# Shaping an antibody Fv against a plasmid antidote protein

Arginine and lysine pose a double problem for a binder: each carries a positive charge at the end of a long, flexible, partly nonpolar side chain. Both occur, among tyrosines and isoleucines, in the helices and loops of this site on the plasmid maintenance system antidote protein from Bacillota.

Target sequence: MKNDISDFGKEIKIRLIQLNMTQRALAKKIGVSENYLTDIVNGRRSGIKYRAAITSVLYKENIEDRIRIV

Starting design: VH: EVKLQESGGGLVQPGGSMKLSCVASGFNITNSFLSWVRQSPEKGLEWVAEILNEKPSYATHYAESVKGKFIISRDDSKSRLYLQMNSLRAEDTGIYYCVLDDPELQVMSYWGQGTSVTVSS VL: DIQLTQSPAFMAASPGEKVTITCSVSSSVSSMEIHWYQQKSETSPKPWIYGASNLASGVPVRFSGSGSGTSYSLTISSMEAEDAATYYCQQDDDYPFTFGGGTKLEIK

Structure prediction before any mutation:
């Protein structure tokens, strides 16, 4: 059960594609190892400490990118 | 070598306040989540509070028994963790440990020696 | 809240005996979020087993951990005098993080 991609893990993967962002880049933005983030995505860890930060990155407009485009 | 040293414990009357401090050496605490865990004969080990680091959000979390009474904070430039304890009661008596998570494993890997807090009239 | 119930609360074992300590969890948790700590008299807890089955650095190979869901255990294949301590399980699957009540293990 915990080895299946969780609903939260599916959400992360879909949103990364929409943002053209790698899982490695997400891990760097939230300050977690890439392996730990993979465990969250695959449901091996709950990821409770990181859920708010992950949601913020995936659904927050990137002001730095907007400034650079302009 | 990671070392954690708590201070600030002692005897306090019910309703009183106390601030615990923890200094870390041999490690850059900016990479880690920090916690306080207390221990008493009656309740054993009890997680008290956690403060995350900058890169998720510096979010804080508290045990229900201390929410609204205790304030966890950190000063990364001084390698320090704090616990402000207010409205203390007898059930807050115990040994308070400073705890540093391993940043890769996210497990309570490094514990200080503890500081004793006694709430008694 | 996720409650952890350890059994037994106290046990004594002779040198060379196999020891098993259990941790029962009130709801299913990820095994990567179950950890064990050893605490000796007058000292702070030390990480001992993390993620149910991974030995912390310096832990003798006679120790092992296993389990999933709601049932976890710590096993010592052959008891030694230095293993006398109190052992705690802990979960960080969900807030608030919680500990078991401990198992005090003595040498006969």
């Amino acid at each position: 059960m915990k080895n299946d991609i969780s609903d939260f893990g599916k959400e992360i993967k879909i949103r990364l594609i929409q943002l053209n962002m790698t899982q490695r880049a997400l891990a760097k933005k939230i300050g977690v190892s890439e392996n730990y983030l993979t465990d969250i995505v695959n449901g091996r860890r709950s990821g409770i400490k990181y859920r708010a930060a992950i949601t913020s990155v995936l659904y927050k407009e990137n002001i730095e990118d907007r400034i650079r485009i302009v | 070598e990671v070392k954690l040293q708590e201070s600030g414990g002692g005897l306090v009357q019910p309703g009183g306040s106390m601030k615990l401090s923890c200094v870390a050496s041999g490690f850059n605490i900016t990479n880690s989540f920090l916690s306080w865990v207390r221990q008493s004969p009656e309740k054993g080990l009890e997680w008290v509070a956690e403060i995350l680091n900058e890169k998720p959000s510096y979010a804080t979390h508290y045990a229900e028994s201390v929410k609204g009474k205790f304030i966890i904070s950190r000063d990364d430039s001084k390698s320090r963790l704090y616990l402000q304890m207010n409205s203390l009661r007898a059930e807050d008596t115990g040994i308070y440990y400073c705890v540093l998570d391993d940043p890769e494993l996210q497990v309570m890997s490094y514990w200080g020696q503890g500081t004793s807090v006694t709430v008694s009239s | 809240d996720i409650q952890l119930t350890q059994s037994p609360a106290f046990m004594a074992a002779s040198p060379g005996e196999k020891v098993t300590i259990t941790c029962s969890v009130s709801s299913s948790v990820s095994s990567m979020e179950i950890h064990w700590y050893q605490q000796k008299s007058e000292t702070s807890p030390k990480p001992w087993i993390y993620g149910a089955s991974n030995l912390a650095s310096g832990v003798p190979v006679r120790f092992s951990g296993s389990g999933s869901g709601t049932s976890y255990s710590l096993t010592i294949s052959s008891m030694e005098a230095e293993d006398a301590a109190t052992y705690y399980c802990q979960q960080d699957d969900d807030y608030p993080f919680t500990f078991g009540g401990g198992t005090k293990l003595e040498i006969k």

All structures and outcomes here are computed, and none has been measured. Binder residues are labelled VH or VL, and unlabelled residues belong to the target. Numbering runs sequentially along each chain and follows no antibody scheme.

## Round 1: VL glutamate 33 to aspartate

By the model's reckoning, this variant is a far stronger binder than the starting design. In CDR-L1, VL Glu33 lies against Arg45, forms a salt bridge with it, and hydrogen-bonds to the Ser46 backbone. Aspartate, one methylene shorter, keeps all this and adds another hydrogen bond to Ser46.

Nearby, VL Asp92 gains a salt bridge to Arg45, the VH Gln106 backbone bonds to the same arginine, and the backbones of VL Met32 and Arg44 pair up. The shorter acid probably lets the loops close around Arg45. The substitution is kept.

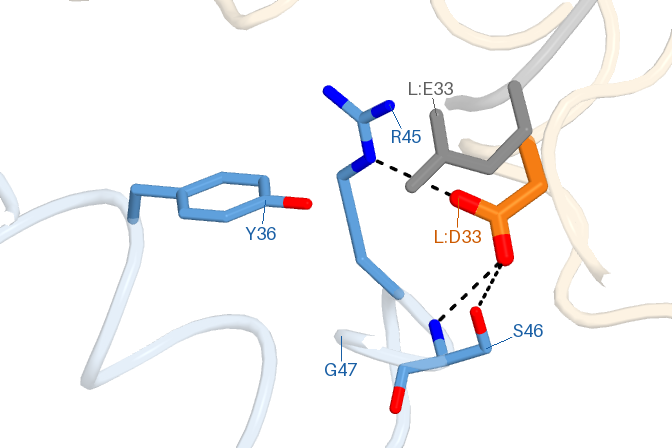
VL glutamate 33 to aspartate, with the old side chain gray, the new one orange, and target residues including Arg45 and Ser46 blue. These views use one predicted model apiece and draw its polar contacts as dashes; the text follows the consensus of the predictions, so the two can differ.

## Round 2: VH leucine 105 to serine

The serine variant looks, in prediction, like a worse binder than the best design so far. This CDR-H3 position keeps its backbone hydrogen bond to Arg45, but the arginine loses its salt bridges to VL Asp33 and VL Asp92, and the VH Gln106 backbone switches from Arg45 to Lys49. Leucine may help indirectly by shaping the loop, and it stays.

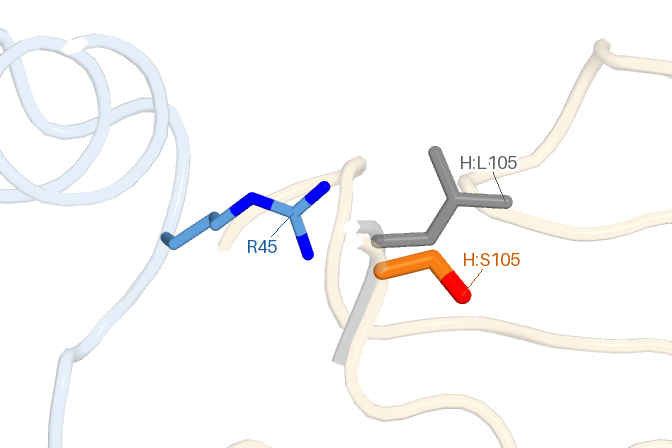
VH leucine 105 to serine, beside target Arg45.

## Round 3: VH glutamine 106 to isoleucine

For this substitution, the model expects binding to hold. Isoleucine preserves the contact with Tyr36 and the backbone bond to Arg45, but gives up glutamine's packing and hydrogen bond with Tyr50. It leans on Lys49 instead, as VH Glu50 and VH Leu52 now do. The exchange appears even, and glutamine is retained.

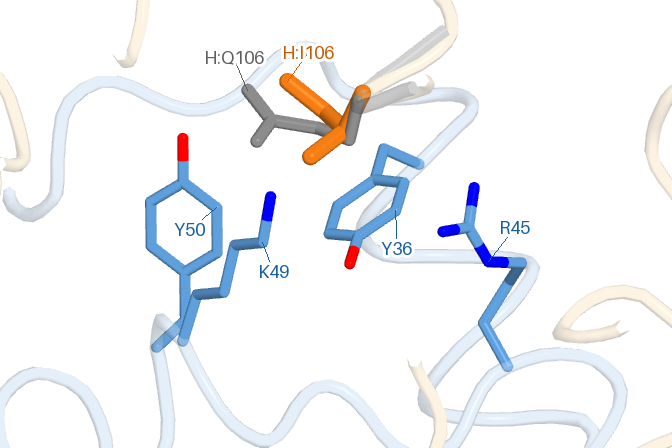
VH glutamine 106 to isoleucine, with target Tyr36, Arg45, Lys49 and Tyr50.

## Round 4: VH glutamate 104 to isoleucine and VL phenylalanine 97 to aspartate

With these substitutions, predicted binding is far worse. Beforehand, VH Glu104 hydrogen-bonds to Asn35, and VL Phe97 rests against Ile48 and Lys49. The variant cannot be placed reliably on the target, so its contacts are unknown. Removing a polar partner or putting a charge beside Ile48 could each be costly, but their effects cannot be separated. Neither is kept.

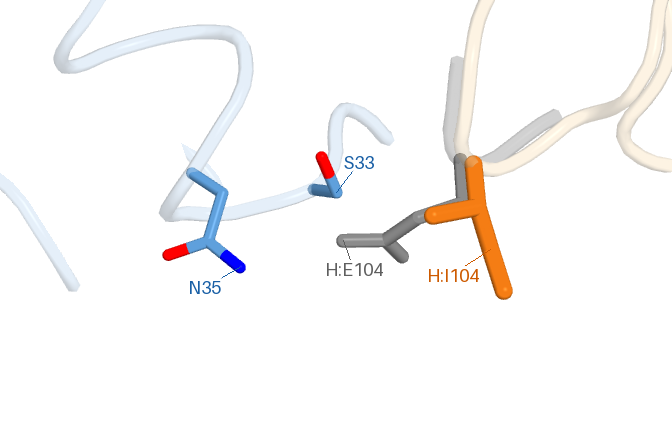
VH glutamate 104 to isoleucine, with the variant laid onto the earlier design's pose near target Ser33 and Asn35.

## Round 5: VL serine 31 to proline and VL aspartate 33 to alanine

The binder bearing this pair is predicted to engage the target far less tightly than the best design so far. VL Ser31 only grazes Arg44, whereas VL Asp33 holds Arg45 and Ser46; neither replacement makes a stable contact. Arg45 also loses its bonds to the CDR-H3 backbone and its contact with VL Ser30, which now bonds to the Arg44 backbone. The missing acid is a plausible cause, although proline may also distort the loop. Both are discarded.

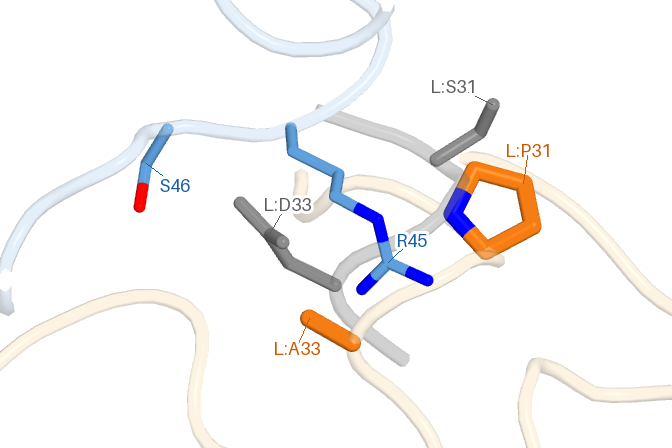
VL serine 31 to proline and VL aspartate 33 to alanine, with target Arg45 and Ser46.

## Round 6: VL methionine 32 to glutamine

The computed verdict on this substitution is a gain. Glutamine drops methionine's contact with Asp39 but still lies along Arg44 and Arg45 and keeps the backbone pairing with Arg44. Its own backbone gains a hydrogen bond to Arg45, and VH Gln106 gains one to Lys49. A polar side chain of similar length may suit this charged loop better. Glutamine is carried forward.

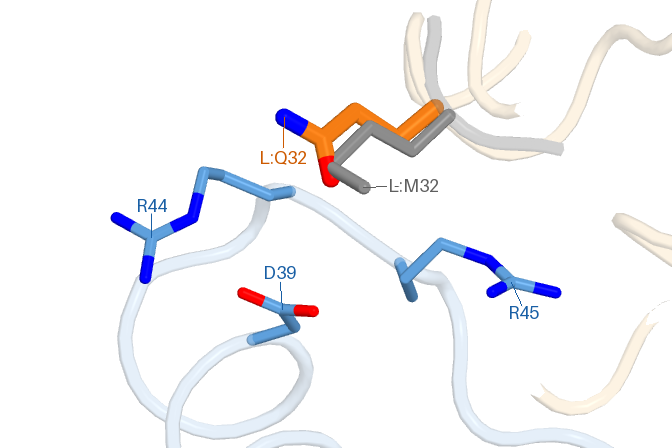
VL methionine 32 to glutamine, with target Asp39, Arg44 and Arg45.

## Round 7: VL aspartate 93 to tyrosine

By the model's estimate, this variant binds about as well as the best design so far. This CDR-L3 position bonds to Ser46 through its backbone, and the bond survives. The ring adds packing on Ile5 and Ser46, and VH Lys55 reaches Ile30, yet the extra contacts bring no clear benefit. Aspartate is retained.

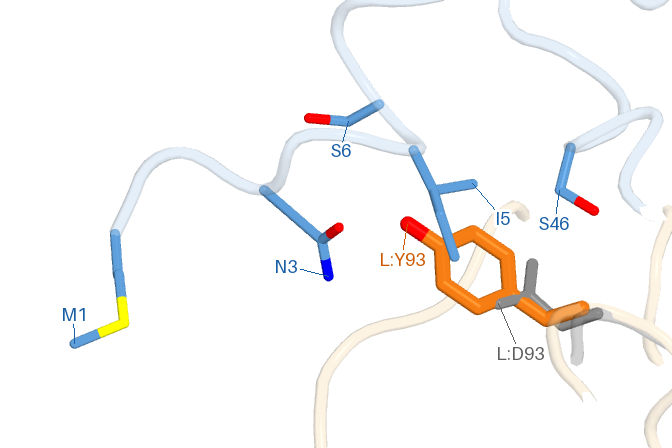
VL aspartate 93 to tyrosine, near target Ile5, Ser6 and Ser46.

## Round 8: VL serine 28 to threonine

As modelled, the threonine variant looks neither better nor worse than the best design so far. Serine brushes Asn3, while threonine, with its extra methyl group, rests on Lys2. These contacts at the target's amino terminus seem to contribute little, and serine stays.

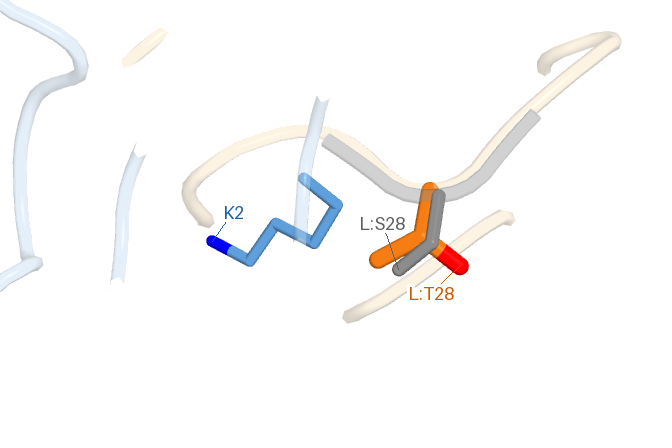
VL serine 28 to threonine, beside target Lys2.

## Round 9: VL aspartate 33 to asparagine

Here the model expects binding to fall sharply. Asparagine keeps the hydrogen bond to the Ser46 backbone but loses the other bond to that serine, along with the packing and salt bridge on Arg45. VH Gln106 lets go of its bonds to Arg45 and Lys49, and VH Glu104 of its bond to Asn35. Because the amide is nearly the same size as the acid, the comparison points to charge as the important property. Aspartate stays.

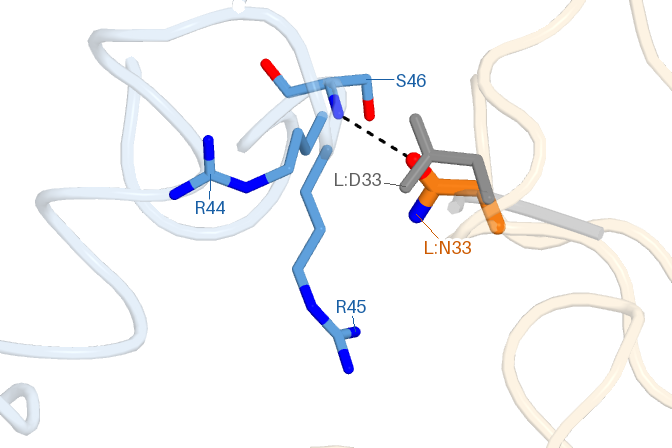
VL aspartate 33 to asparagine, with target Arg44, Arg45 and Ser46.

## Round 10: VL serine 30 to phenylalanine and VL aspartate 93 to tyrosine

With this pair, predicted binding is better. VL Ser30 touches only Arg45, whereas phenylalanine spreads across Ser6 and the loop from Gly43 to Ser46. VL Tyr93 again covers Ile5 and Ser46, and VL Asp94 joins it on Ile5. In exchange, VL Gln32 loses its backbone pairing with Arg44, and VL Asp33 its bond to the Ser46 side chain.

Tyrosine alone is neutral in round 7, so the gain appears to require phenylalanine, either by itself or in cooperation with tyrosine. Both are carried forward.

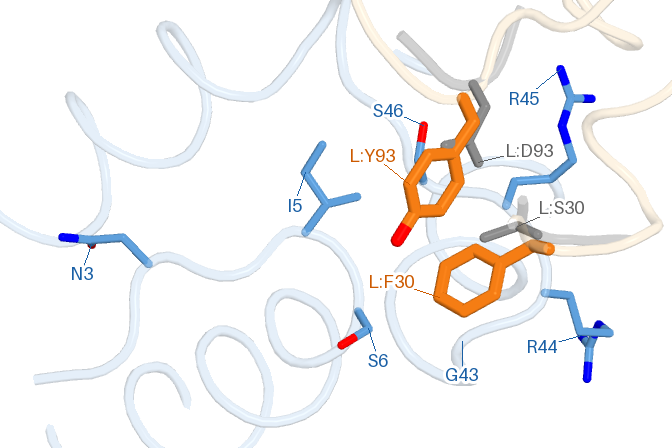
VL serine 30 to phenylalanine and VL aspartate 93 to tyrosine, with target Ile5, Ser6 and Gly43 through Ser46.

## Round 11: VH leucine 105 to glycine

The binder bearing glycine is expected to hold the target far less tightly than the best design so far. This position's backbone bond to Arg45 fades to a glancing contact. VH Gln106 loses Tyr36 and Arg45, and VH Lys55 loses its bond to the Lys28 backbone. New contacts between VH Glu104 and Ser33 do not compensate. As with serine, a smaller residue probably leaves CDR-H3 less well organized. Leucine is retained.

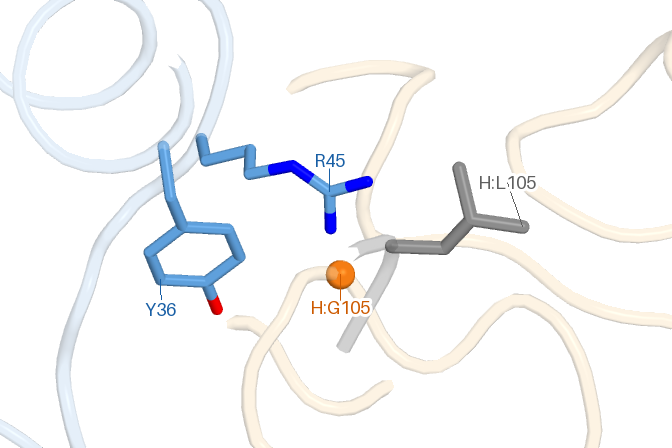
VH leucine 105 to glycine, with target Tyr36 and Arg45.

## Round 12: VH leucine 52 to aspartate and VH glutamine 106 to glutamate

The computed verdict on this pair is a large loss. VH Leu52 skims Lys49, but aspartate finds no lasting partner. VH Glu106 keeps glutamine's contacts and adds packing and a hydrogen bond with Tyr50. Meanwhile, VH Glu50 loses its salt bridge to Lys49, and VH Lys55 leaves Lys28 and Gly31. Extra acids may repel those already around Lys49, though neither substitution can be blamed alone. Both are dropped.

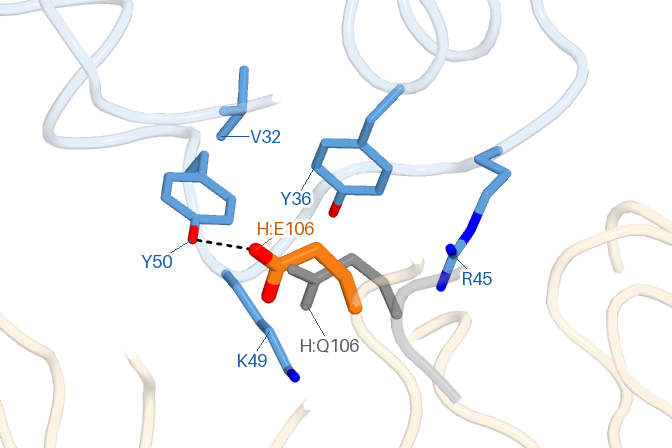
VH glutamine 106 to glutamate, near target Tyr36, Arg45, Lys49 and Tyr50.

## Round 13: VL tyrosine 93 to arginine

The model rates this variant a far weaker binder than the best design so far. Arginine keeps the Ser46 contacts but not tyrosine's packing on Ile5. VL Asp94 also leaves Ile5, and VL Tyr95 leaves Lys49. A positive charge is plausibly unwelcome on so basic a surface, and tyrosine stays.

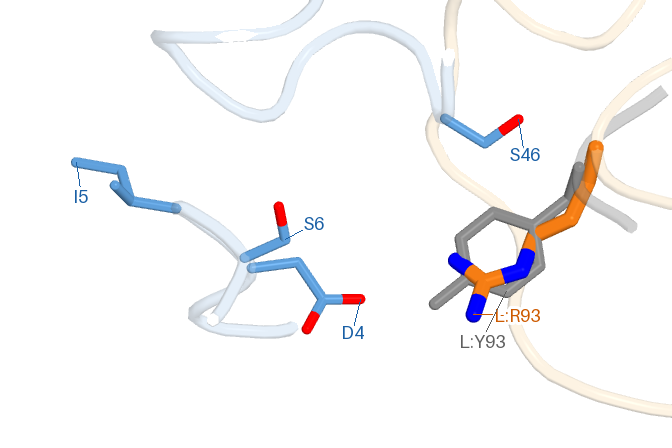
VL tyrosine 93 to arginine, with target Asp4, Ile5, Ser6 and Ser46.

## Round 14: VL tyrosine 93 to leucine

In prediction, the leucine variant looks like a far worse binder than the best design so far. It too keeps Ser46 and loses Ile5. VH Lys55 loses its bond to Lys28, while VH Gln106 gains one to Tyr50. Hydrophobicity alone seems insufficient. The ring's reach may matter once VL Phe30 is present, but aspartate matches tyrosine in round 7 without packing on Ile5, so the contacts explain this only partly. Tyrosine is retained.

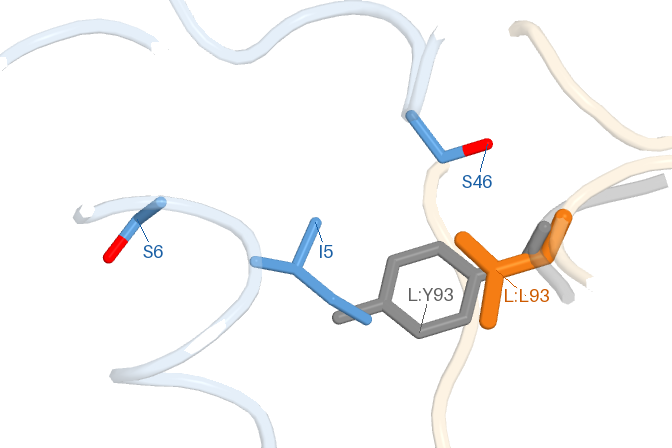
VL tyrosine 93 to leucine, with target Ile5, Ser6 and Ser46.

## Round 15: VL tyrosine 95 to histidine

For histidine, the model expects binding to stay about level. The smaller ring keeps Ile48 but loses Lys49, and VH Glu50 loses its packing and salt bridge with that lysine. In apparent compensation, VH Leu52 meets Tyr50, and VH Asn53 hydrogen-bonds to Tyr50 and the Ile30 backbone. The substitution is not adopted.

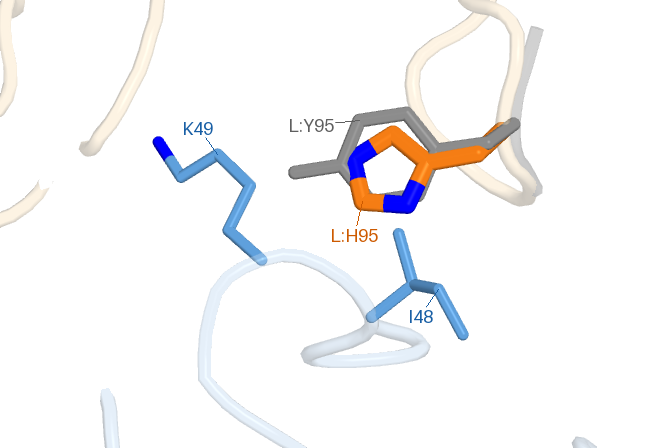
VL tyrosine 95 to histidine, with target Ile48 and Lys49.

## Round 16: VH lysine 55 to tryptophan

With tryptophan, predicted binding is far worse. In CDR-H2, VH Lys55 bonds to the Lys28 backbone and lies against Gly31. Tryptophan settles on Lys29 and Val57 instead. VH Pro56 leaves Tyr50 and the salt bridge from VH Glu50 to Lys49 breaks, although the VH Glu104 backbone gains a bond to Ser33. The bulky ring seems to displace CDR-H2, and lysine stays.

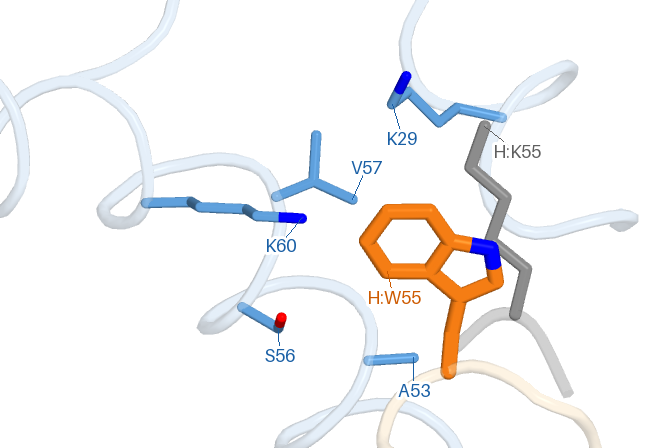
VH lysine 55 to tryptophan, with the old binder laid onto the new pose near target Lys29, Ala53 and Val57.

## The design with VL Phe30, Gln32, Asp33 and Tyr93

The best design overall comes from round 10. It is predicted to bind far better than the start, with a confidently modelled interface.

Final design: VH: EVKLQESGGGLVQPGGSMKLSCVASGFNITNSFLSWVRQSPEKGLEWVAEILNEKPSYATHYAESVKGKFIISRDDSKSRLYLQMNSLRAEDTGIYYCVLDDPELQVMSYWGQGTSVTVSS VL: DIQLTQSPAFMAASPGEKVTITCSVSSSVFSQDIHWYQQKSETSPKPWIYGASNLASGVPVRFSGSGSGTSYSLTISSMEAEDAATYYCQQDYDYPFTFGGGTKLEIK

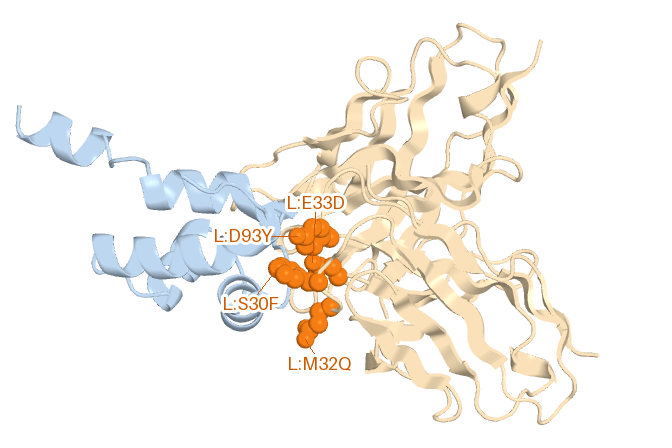
The whole final complex, with the target pale blue, the binder pale orange, and side chains that differ from the start as orange spheres.

The predictions favor a binder that surrounds Arg45. This calls for a short acid at VL 33, supported by VL Asp92 and a polar glutamine at VL 32, with leucine at VH 105 apparently steadying the backbone that bonds to the arginine. Aromatic rings at VL 30 and VL 93 together extend the interface over Ile5 and Ser6. Around Ile48, Lys49 and Tyr50, the favored design keeps the rings of VH Phe33, VL Tyr95 and VL Phe97, while VH Glu50 and VH Asp101 pair with the lysine.

VL 28, VL 95 and VH 106 tolerate the single substitutions tried. The predictions disfavor neutralizing VL 33, shrinking VH 105, replacing the VL 93 ring with arginine or leucine, and putting tryptophan at VH 55. Both pairs that add acid near Lys49 also fare poorly, which suggests that even on this basic surface, negative charge helps only where it is precisely placed.